Designing a minibinder for a PRC-barrel protein

The target is a PRC-barrel domain-containing protein from the DPANN group, possibly a single domain of it.

Target sequence: MASKKFAIAKQLGGKRVITNKGEEIGRLSDMLIEEKSGKIDALLIEPNRESKLARNLATHDKLAIVPYKSVFAVSDVIVVDESLLA

Starting binder, the first template: GPPPRRLFRVRLTDEASEDILDFLIQLYDKSLISEIEERVENAPDGVWVSMPVTFKGETLAVRAVQEKKRPNEITIELVTIEKAAALAAAEAQ

Modelled complex:
């Protein structure tokens, strides 16, 4: 009963976000989605304060913005292409 | 110029994060968008609204809020009915 819900939640919420060079930049918190199309615009992450790259990302309500086009892979972690981060 | 983009900010919660993708599909396949917008528009600034949805044979709650300072963004989350009731009770005090 309850285990199904908890397993589902662990698969998406709080996933670590790591660059293609192995730098952890944060953890997934929210998604920004275009209302009309349903297209994912960006991921909002809780930034890793020890990451210089994360500190330089633009923010939305104190969450760092990861453009969805930079997402390279989604598995146990979310992998982003560092060259596509502004 | 072009009209501003309207955005959903979908908050990923521990209880329903995987189900959120299926919820998004259901949102755009049914008229849930219009109902969410209407309820948020009729609510006071920054006050969460809630409605039940049936999802994989389980009843969950969609919660949504919009703040006046962000007129082009609605925040949405999907939670259990129990969590929605607890949140509503805390918000009402």
């Amino acid at each position: 009963m309850a285990s199904k819900k908890f397993a589902i939640a662990k698969q998406l919420g709080g996933k670590r976000v790591i660059t293609n060079k192995g730098e952890e930049i944060g953890r997934l918190s929210d998604m920004l989605i275009e209302e009309k199309s349903g297209k994912i615009d960006a991921l909002l992450i809780e930034p890793n304060r020890e990451s210089k790259l994360a500190r330089n990302l633009a923010t939305h309500d104190k969450l760092a913005i990861v453009p969805y086009k930079s997402v390279f892979a989604v598995s146990d972690v979310i992998v982003v292409d560092e060259s596509l981060l502004a | 110029g072009p009209p501003p983009r309207r955005l959903f900010r979908v908050r990923l919660t521990d209880e329903a994060s995987e189900d959120i993708l299926d919820f998004l599909i259901q949102l755009y396949d049914k008229s849930l968008i219009s109902e969410i917008e209407e309820r948020v528009e009729n609510a006071p600034d920054g006050v969460w609204v809630s409605m039940p949805v049936t999802f994989k044979g389980e009843t969950l709650a969609v919660r949504a809020v919009q703040e006046k300072k962000r007129p082009n963004e609605i925040t949405i989350e999907l939670v259990t009915i129990e969590k929605a009731a607890a949140l509503a009770a805390a918000e009402a005090q």

All structures and binding changes here are computed predictions, not experimental observations.

What happens if the binder's Leu60, in its third strand, changes to Trp? Prediction: affinity falls. Neither side chain steadily touches the target. Elsewhere, binder Leu21 and Asp22 gain contacts while Ser17 loses its hold on target Leu12 and Gly13, but these shifts offer no clear explanation.

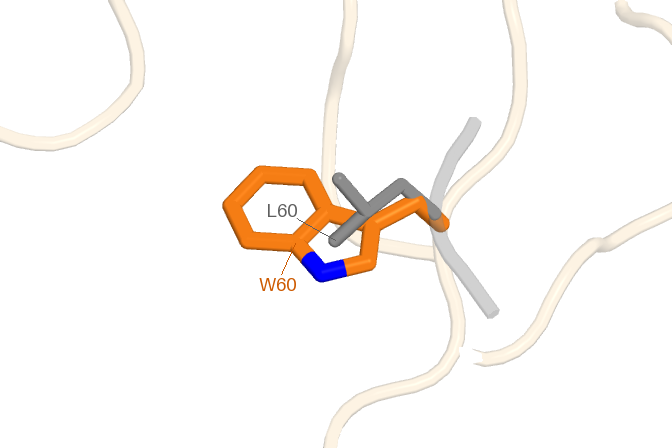
Leu60 to Trp, with no target residue close enough to draw; close-ups show old side chains gray, new ones orange and target residues blue. The close-ups each come from a single predicted structure, whose polar contacts are dashed; a bond that most other predictions lack is treated as absent in the text.

What about Arg9 to Lys, in the binder's first strand? Prediction: the modelled interface deteriorates. Arg forms salt bridges with target Asp30 and Asp61. Lys keeps the packing but bridges only to Asp61, suggesting that Arg's broad, forked tip is better at serving both acids.

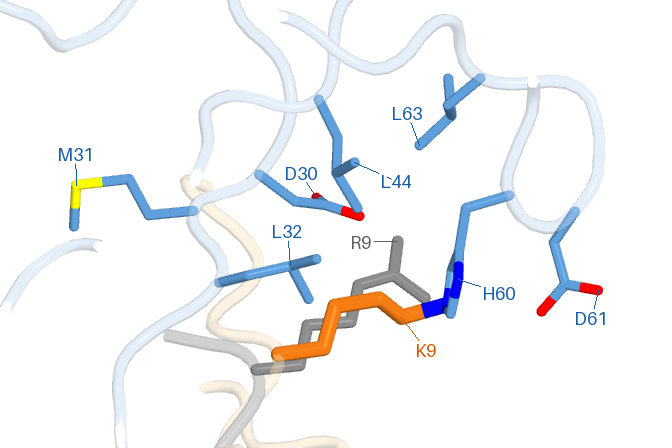
Arg9 to Lys, with target Asp30, Leu32, Leu44 and Asp61.

How does Glu18 to Asp, in a binder loop, fare? Prediction: affinity is essentially unchanged, and the template stays. The shorter side chain loses contact with target Leu12, and binder Ser17 again lets go, so these loop contacts appear to matter little.

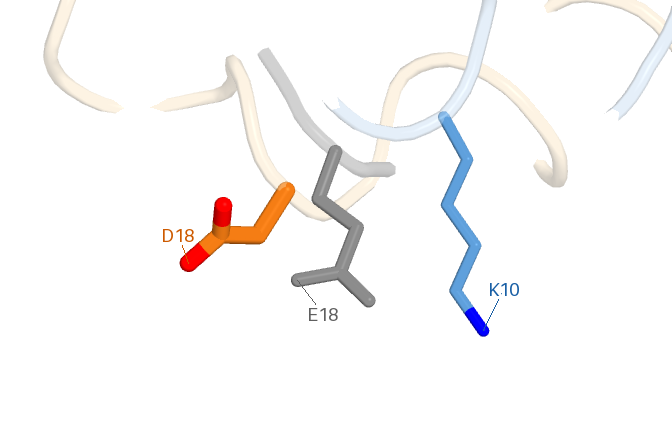
Glu18 to Asp, with target Lys10.

What does Arg5 to Tyr do, in the loop before the binder's first strand? Prediction: it is expected to hurt. Arg pairs with target Glu34 and Asp41, whereas Tyr merely rests against Glu34. A neutral ring is probably a poor substitute for positive charge beside these acids.

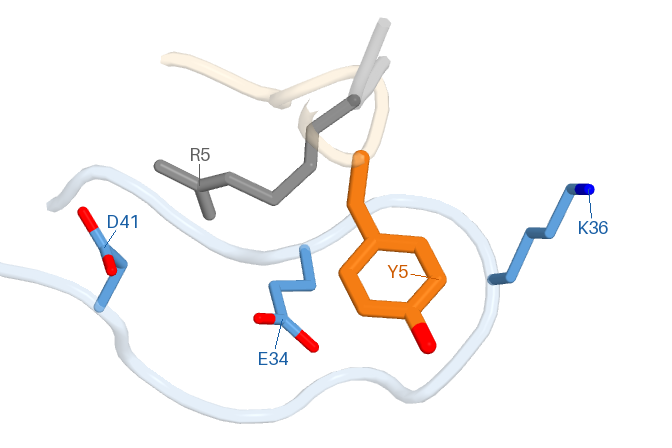
Arg5 to Tyr, with target Glu34, Lys36 and Asp41.

And Tyr28 to Asn, in the binder's first helix? Prediction: affinity is lower. Tyr lies against target Glu35 and Gly38 and hydrogen-bonds to the backbone of Glu34 and Glu35. Asn can hydrogen-bond too, but seems too short to reach, and makes no lasting contact.

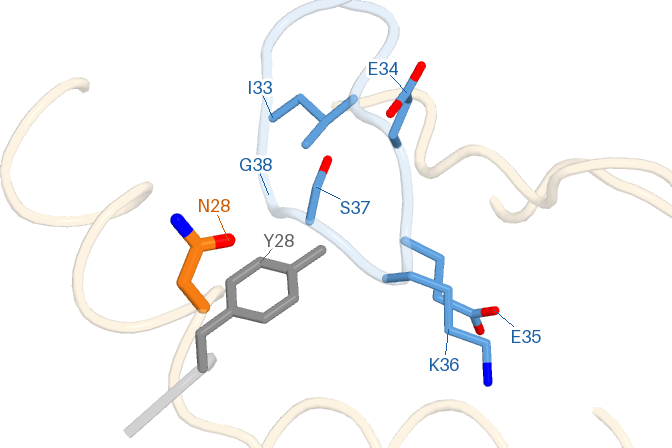
Tyr28 to Asn, with target Glu34, Glu35 and Gly38.

Suppose the binder takes Ser17 to Gly, Glu18 to Leu and Glu73 to Ser together? Prediction: affinity falls sharply, and the model cannot place the binder reliably. In the template, the first two touch target Leu12, while Glu73, in the fourth strand, hydrogen-bonds to target His60. This variant cannot tell us which change is responsible.

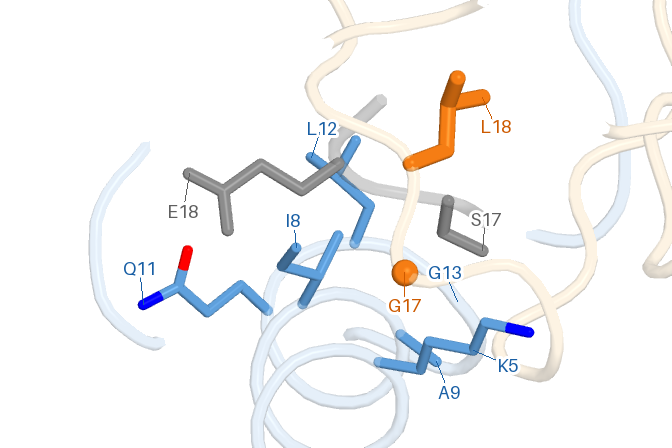
Ser17 to Gly and Glu18 to Leu, overlaid on the template's pose near target Leu12 and Gly13.

What follows from the binder's Glu73 to Asn alone? Prediction: binding is expected to suffer greatly, again with no dependable pose. Asn is shorter and uncharged, so it may fail to hold target His60. One change here suffices for a large predicted loss, which makes position 73 a suspect in the previous variant.

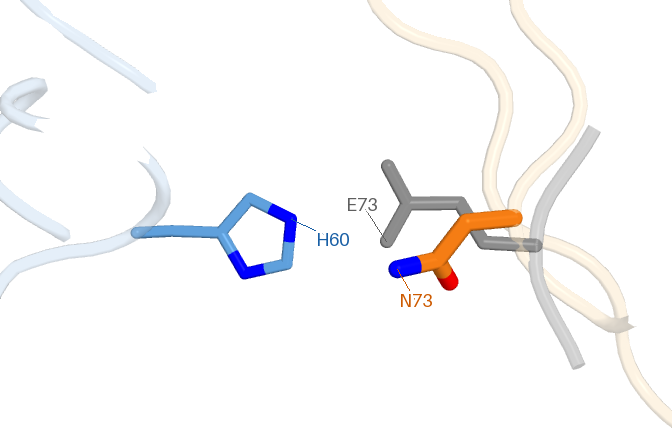
Glu73 to Asn, overlaid on the template's pose beside target His60.

How does the binder respond to Arg5 to Tyr, Leu7 to Trp and Thr80 to Tyr? Prediction: the modelled interface deteriorates. Trp7 spreads over target Ile33, Glu34 and Asp41, and Tyr80 reaches target Lys4 and Ile8, but Arg5's salt bridges are gone. Tyr5 was already unfavorable alone, and the added contacts apparently do not make up for it.

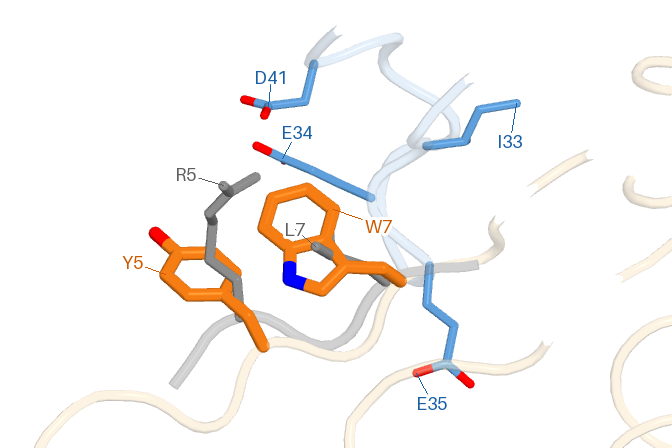
Leu7 to Trp and Arg5 to Tyr, with target Ile33, Glu34 and Asp41.

What comes of Leu12 to Ile, just past the binder's first strand, with Ile25 to Ala in its first helix? Prediction: affinity rises, and this variant becomes the template. Ile12 retains the backbone hydrogen bond to target Ser29 and the greasy contacts with Leu28 and Met31, and now touches Asp30. Position 25 has no steady target contact either way. A better fit at 12 is plausible, but neither change is tested alone.

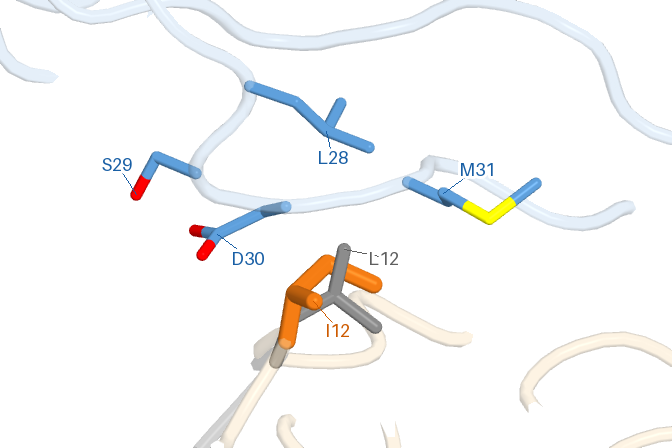
Leu12 to Ile, with target Leu28, Ser29, Asp30 and Met31.

What if the binder's Glu73 changes to Asp? Prediction: affinity is much lower. The hydrogen bond to target His60 disappears, and the acid sits near target Asp61, where like charges can repel. Asp keeps the charge yet fares badly, as Asn did, so Glu's length seems important.

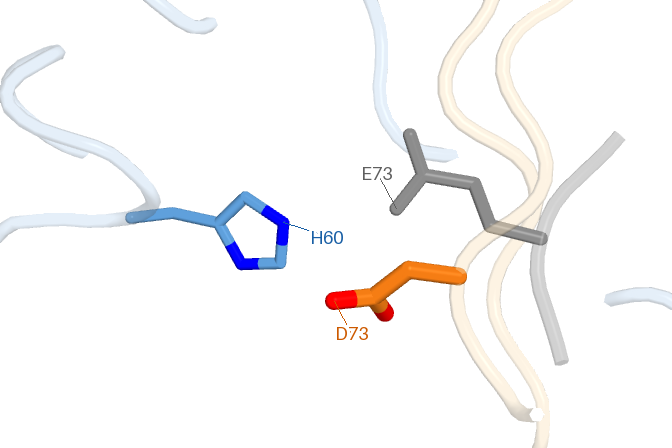
Glu73 to Asp, with target His60.

Where do Leu7 to Phe, Phe8 to Leu and Leu21 to Gly take the binder? Prediction: the modelled interface improves, and all three enter the template. Phe7 covers target Leu32 and Asp41 as well as Glu34, while Leu8 preserves the backbone bond to target Ile33. Gly21 only grazes target Phe6 and Lys10, and may give its helix room, since binder Leu24 now meets Phe6. Binder Arg11 also gains a salt bridge to target Asp30, though Tyr28 loses some contacts. The credit belongs to the set.

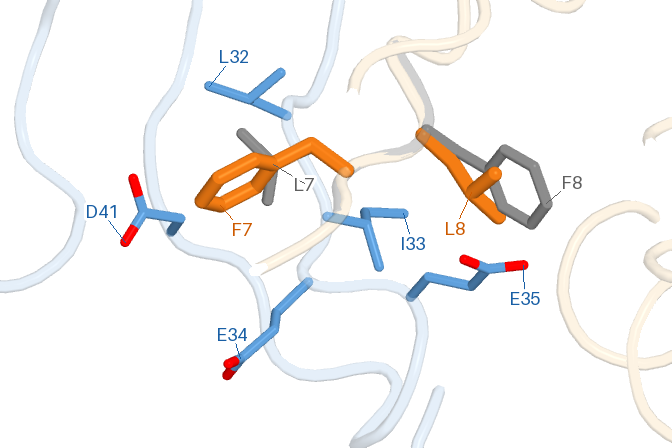
Leu7 to Phe and Phe8 to Leu, with target Leu32, Ile33, Glu34, Glu35 and Asp41.

What is the effect of the binder's Arg9 to Tyr? Prediction: it is expected to diminish binding. The ring lies against target Leu32, Leu44 and His60, hydrogen-bonding to the last, but the salt bridges to Asp30 and Asp61 vanish. As with Lys, packing does not seem to replace pairing with both acids.

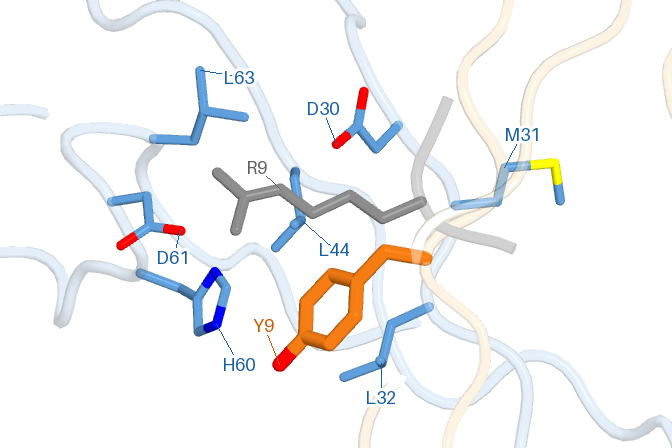
Arg9 to Tyr, with target Asp30, Leu32, Leu44, His60 and Asp61.

How about the binder's Ile12 to Pro? Prediction: affinity drops steeply. The pose shifts, the backbone bond to target Ser29 is lost, and Pro only brushes the patch around Leu28. Binder Leu24 and Tyr28 also leave target Phe6. Pro has no backbone NH and restricts the chain, which probably disrupts the end of the strand pairing.

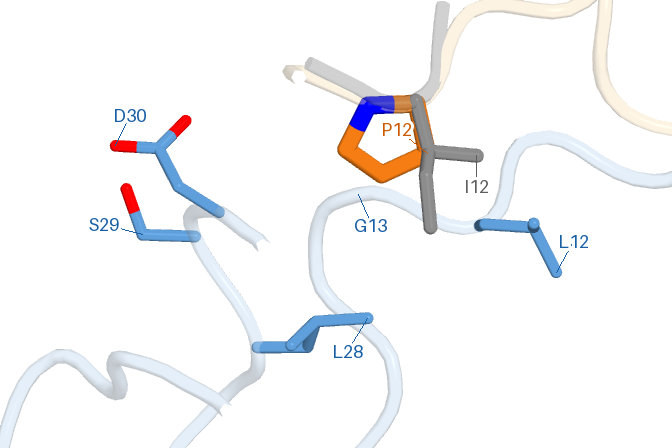
Ile12 to Pro, with target Gly13, Leu28, Ser29 and Asp30.

What happens with Arg5 to Lys, Arg9 to Ser and Asp22 to Leu in the binder? Prediction: the modelled interface deteriorates badly. Lys5 bridges to target Glu34 but not Asp41, Ser9 offers just a hydrogen bond to Asp30, and Leu22 gives up a salt bridge to target Lys10. The combined loss of charge pairs is a likely cause, though their shares are unknown.

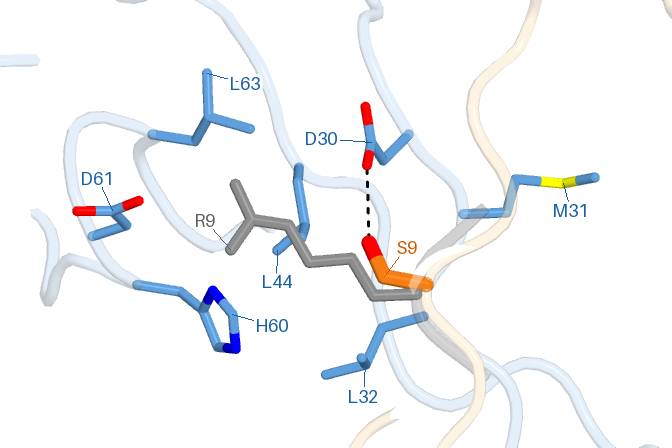
Arg9 to Ser, with target Asp30, Leu44, His60 and Asp61.

And if the binder combines Arg5 to Lys, Phe7 to Tyr and Ile12 to Pro? Prediction: affinity is lower. Tyr7 keeps Phe's contacts, but Lys5 misses target Asp41 and Pro12 again lacks the bond to target Ser29. The contacts do not explain why the predicted loss is milder than with Pro12 alone.

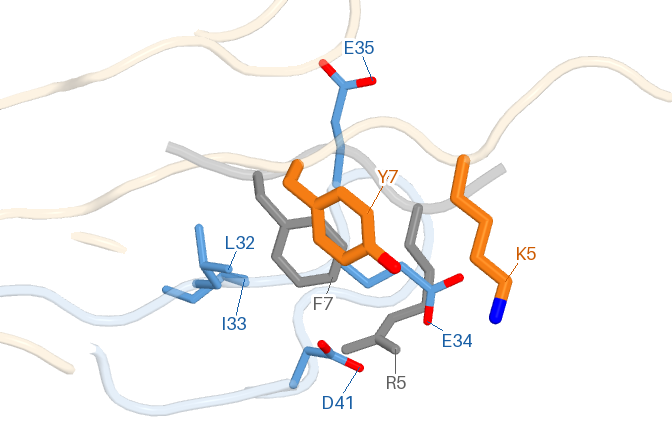
Phe7 to Tyr and Arg5 to Lys, with target Leu32, Glu34 and Asp41.

What does Val10 to Glu do in the binder's first strand? Prediction: it is expected to hurt severely, and the model finds no trustworthy placement. Val pairs its backbone with target Met31 and nestles against target Ile33. Burying a charge among these nonpolar residues would probably be costly.

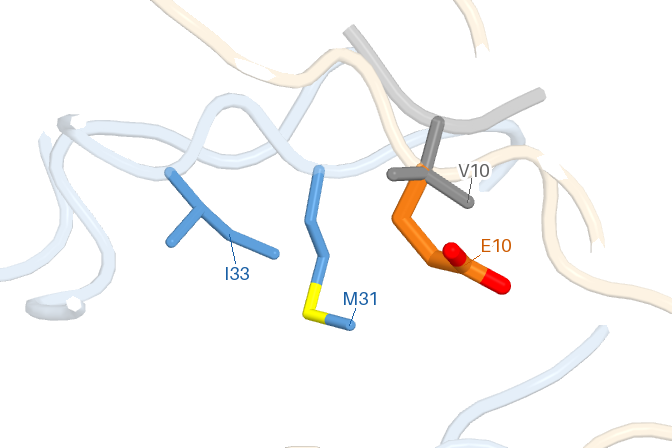
Val10 to Glu, with target Met31 and Ile33.

What about Leu8 to Lys with Arg9 to Tyr, in that same strand? Prediction: affinity falls a long way, and the pose becomes uncertain. Tyr9 alone did less harm, so Lys8 seems to add to the damage. It might look suited to nearby target Glu35, but it could unsettle the strand where it pairs with target Ile33.

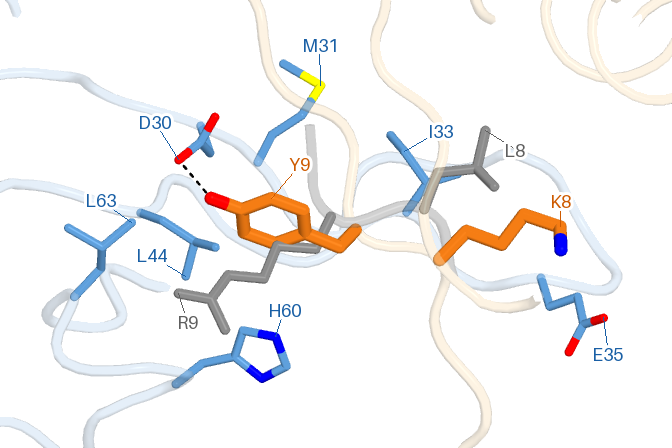
Arg9 to Tyr and Leu8 to Lys, with target Asp30, Ile33, Glu35 and His60.

How does Val53 to Ile, in the binder's second strand, turn out? Prediction: it is expected to boost binding, and the change is kept. Neither residue steadily touches the target, so direct contacts give no explanation. The extra methyl group may improve the binder's own packing.

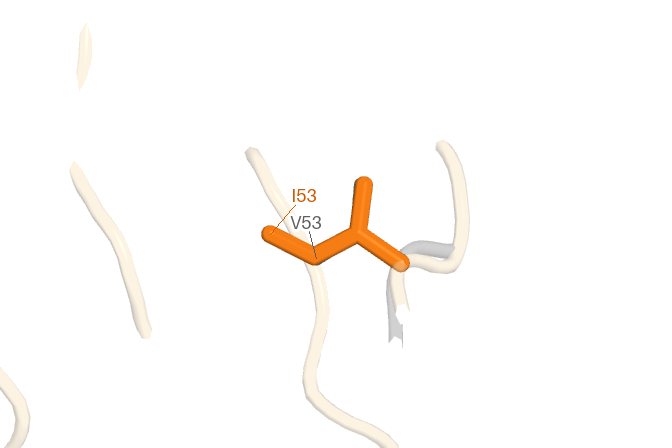
Val53 to Ile, with no target residue close enough to draw.

This last variant is the best overall, with a confidently modelled interface and much higher predicted affinity than the start. It carries Leu7 to Phe, Phe8 to Leu, Leu12 to Ile, Leu21 to Gly, Ile25 to Ala and Val53 to Ile.

Final binder: GPPPRRFLRVRITDEASEDIGDFLAQLYDKSLISEIEERVENAPDGVWVSMPITFKGETLAVRAVQEKKRPNEITIELVTIEKAAALAAAEAQ

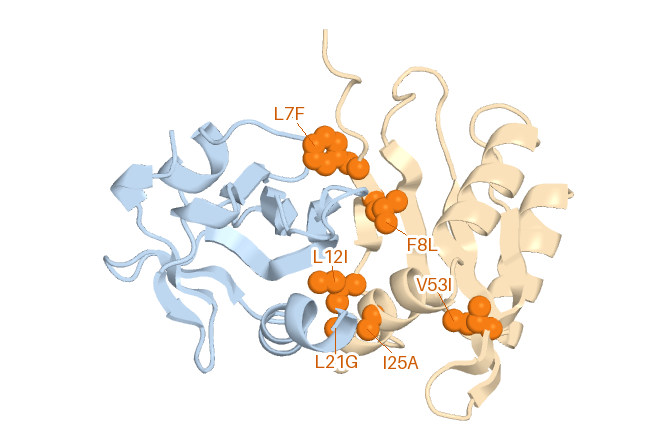
The final complex, target pale blue and binder pale orange, with side chains that differ from the start as orange spheres.

So what does this target want? The predictions favor a binder strand and its flanking loops whose backbone at positions 6, 8, 10 and 12 pairs with target Glu35, Ile33, Met31 and Ser29. They favor nonpolar side chains at binder positions 8, 10 and 12, with Phe7 over target Leu32. They also favor Arg at 5, for target Glu34 and Asp41, and at 9, for target Asp30 and Asp61. Beyond the strand, binder Glu73 should reach target His60, and binder Tyr28 the loop at target Glu35.

The predictions disfavor Pro at binder position 12, charge at 10 and probably at 8, shorter side chains at 28 or 73, Trp at 60, and replacements that cost either arginine a salt bridge.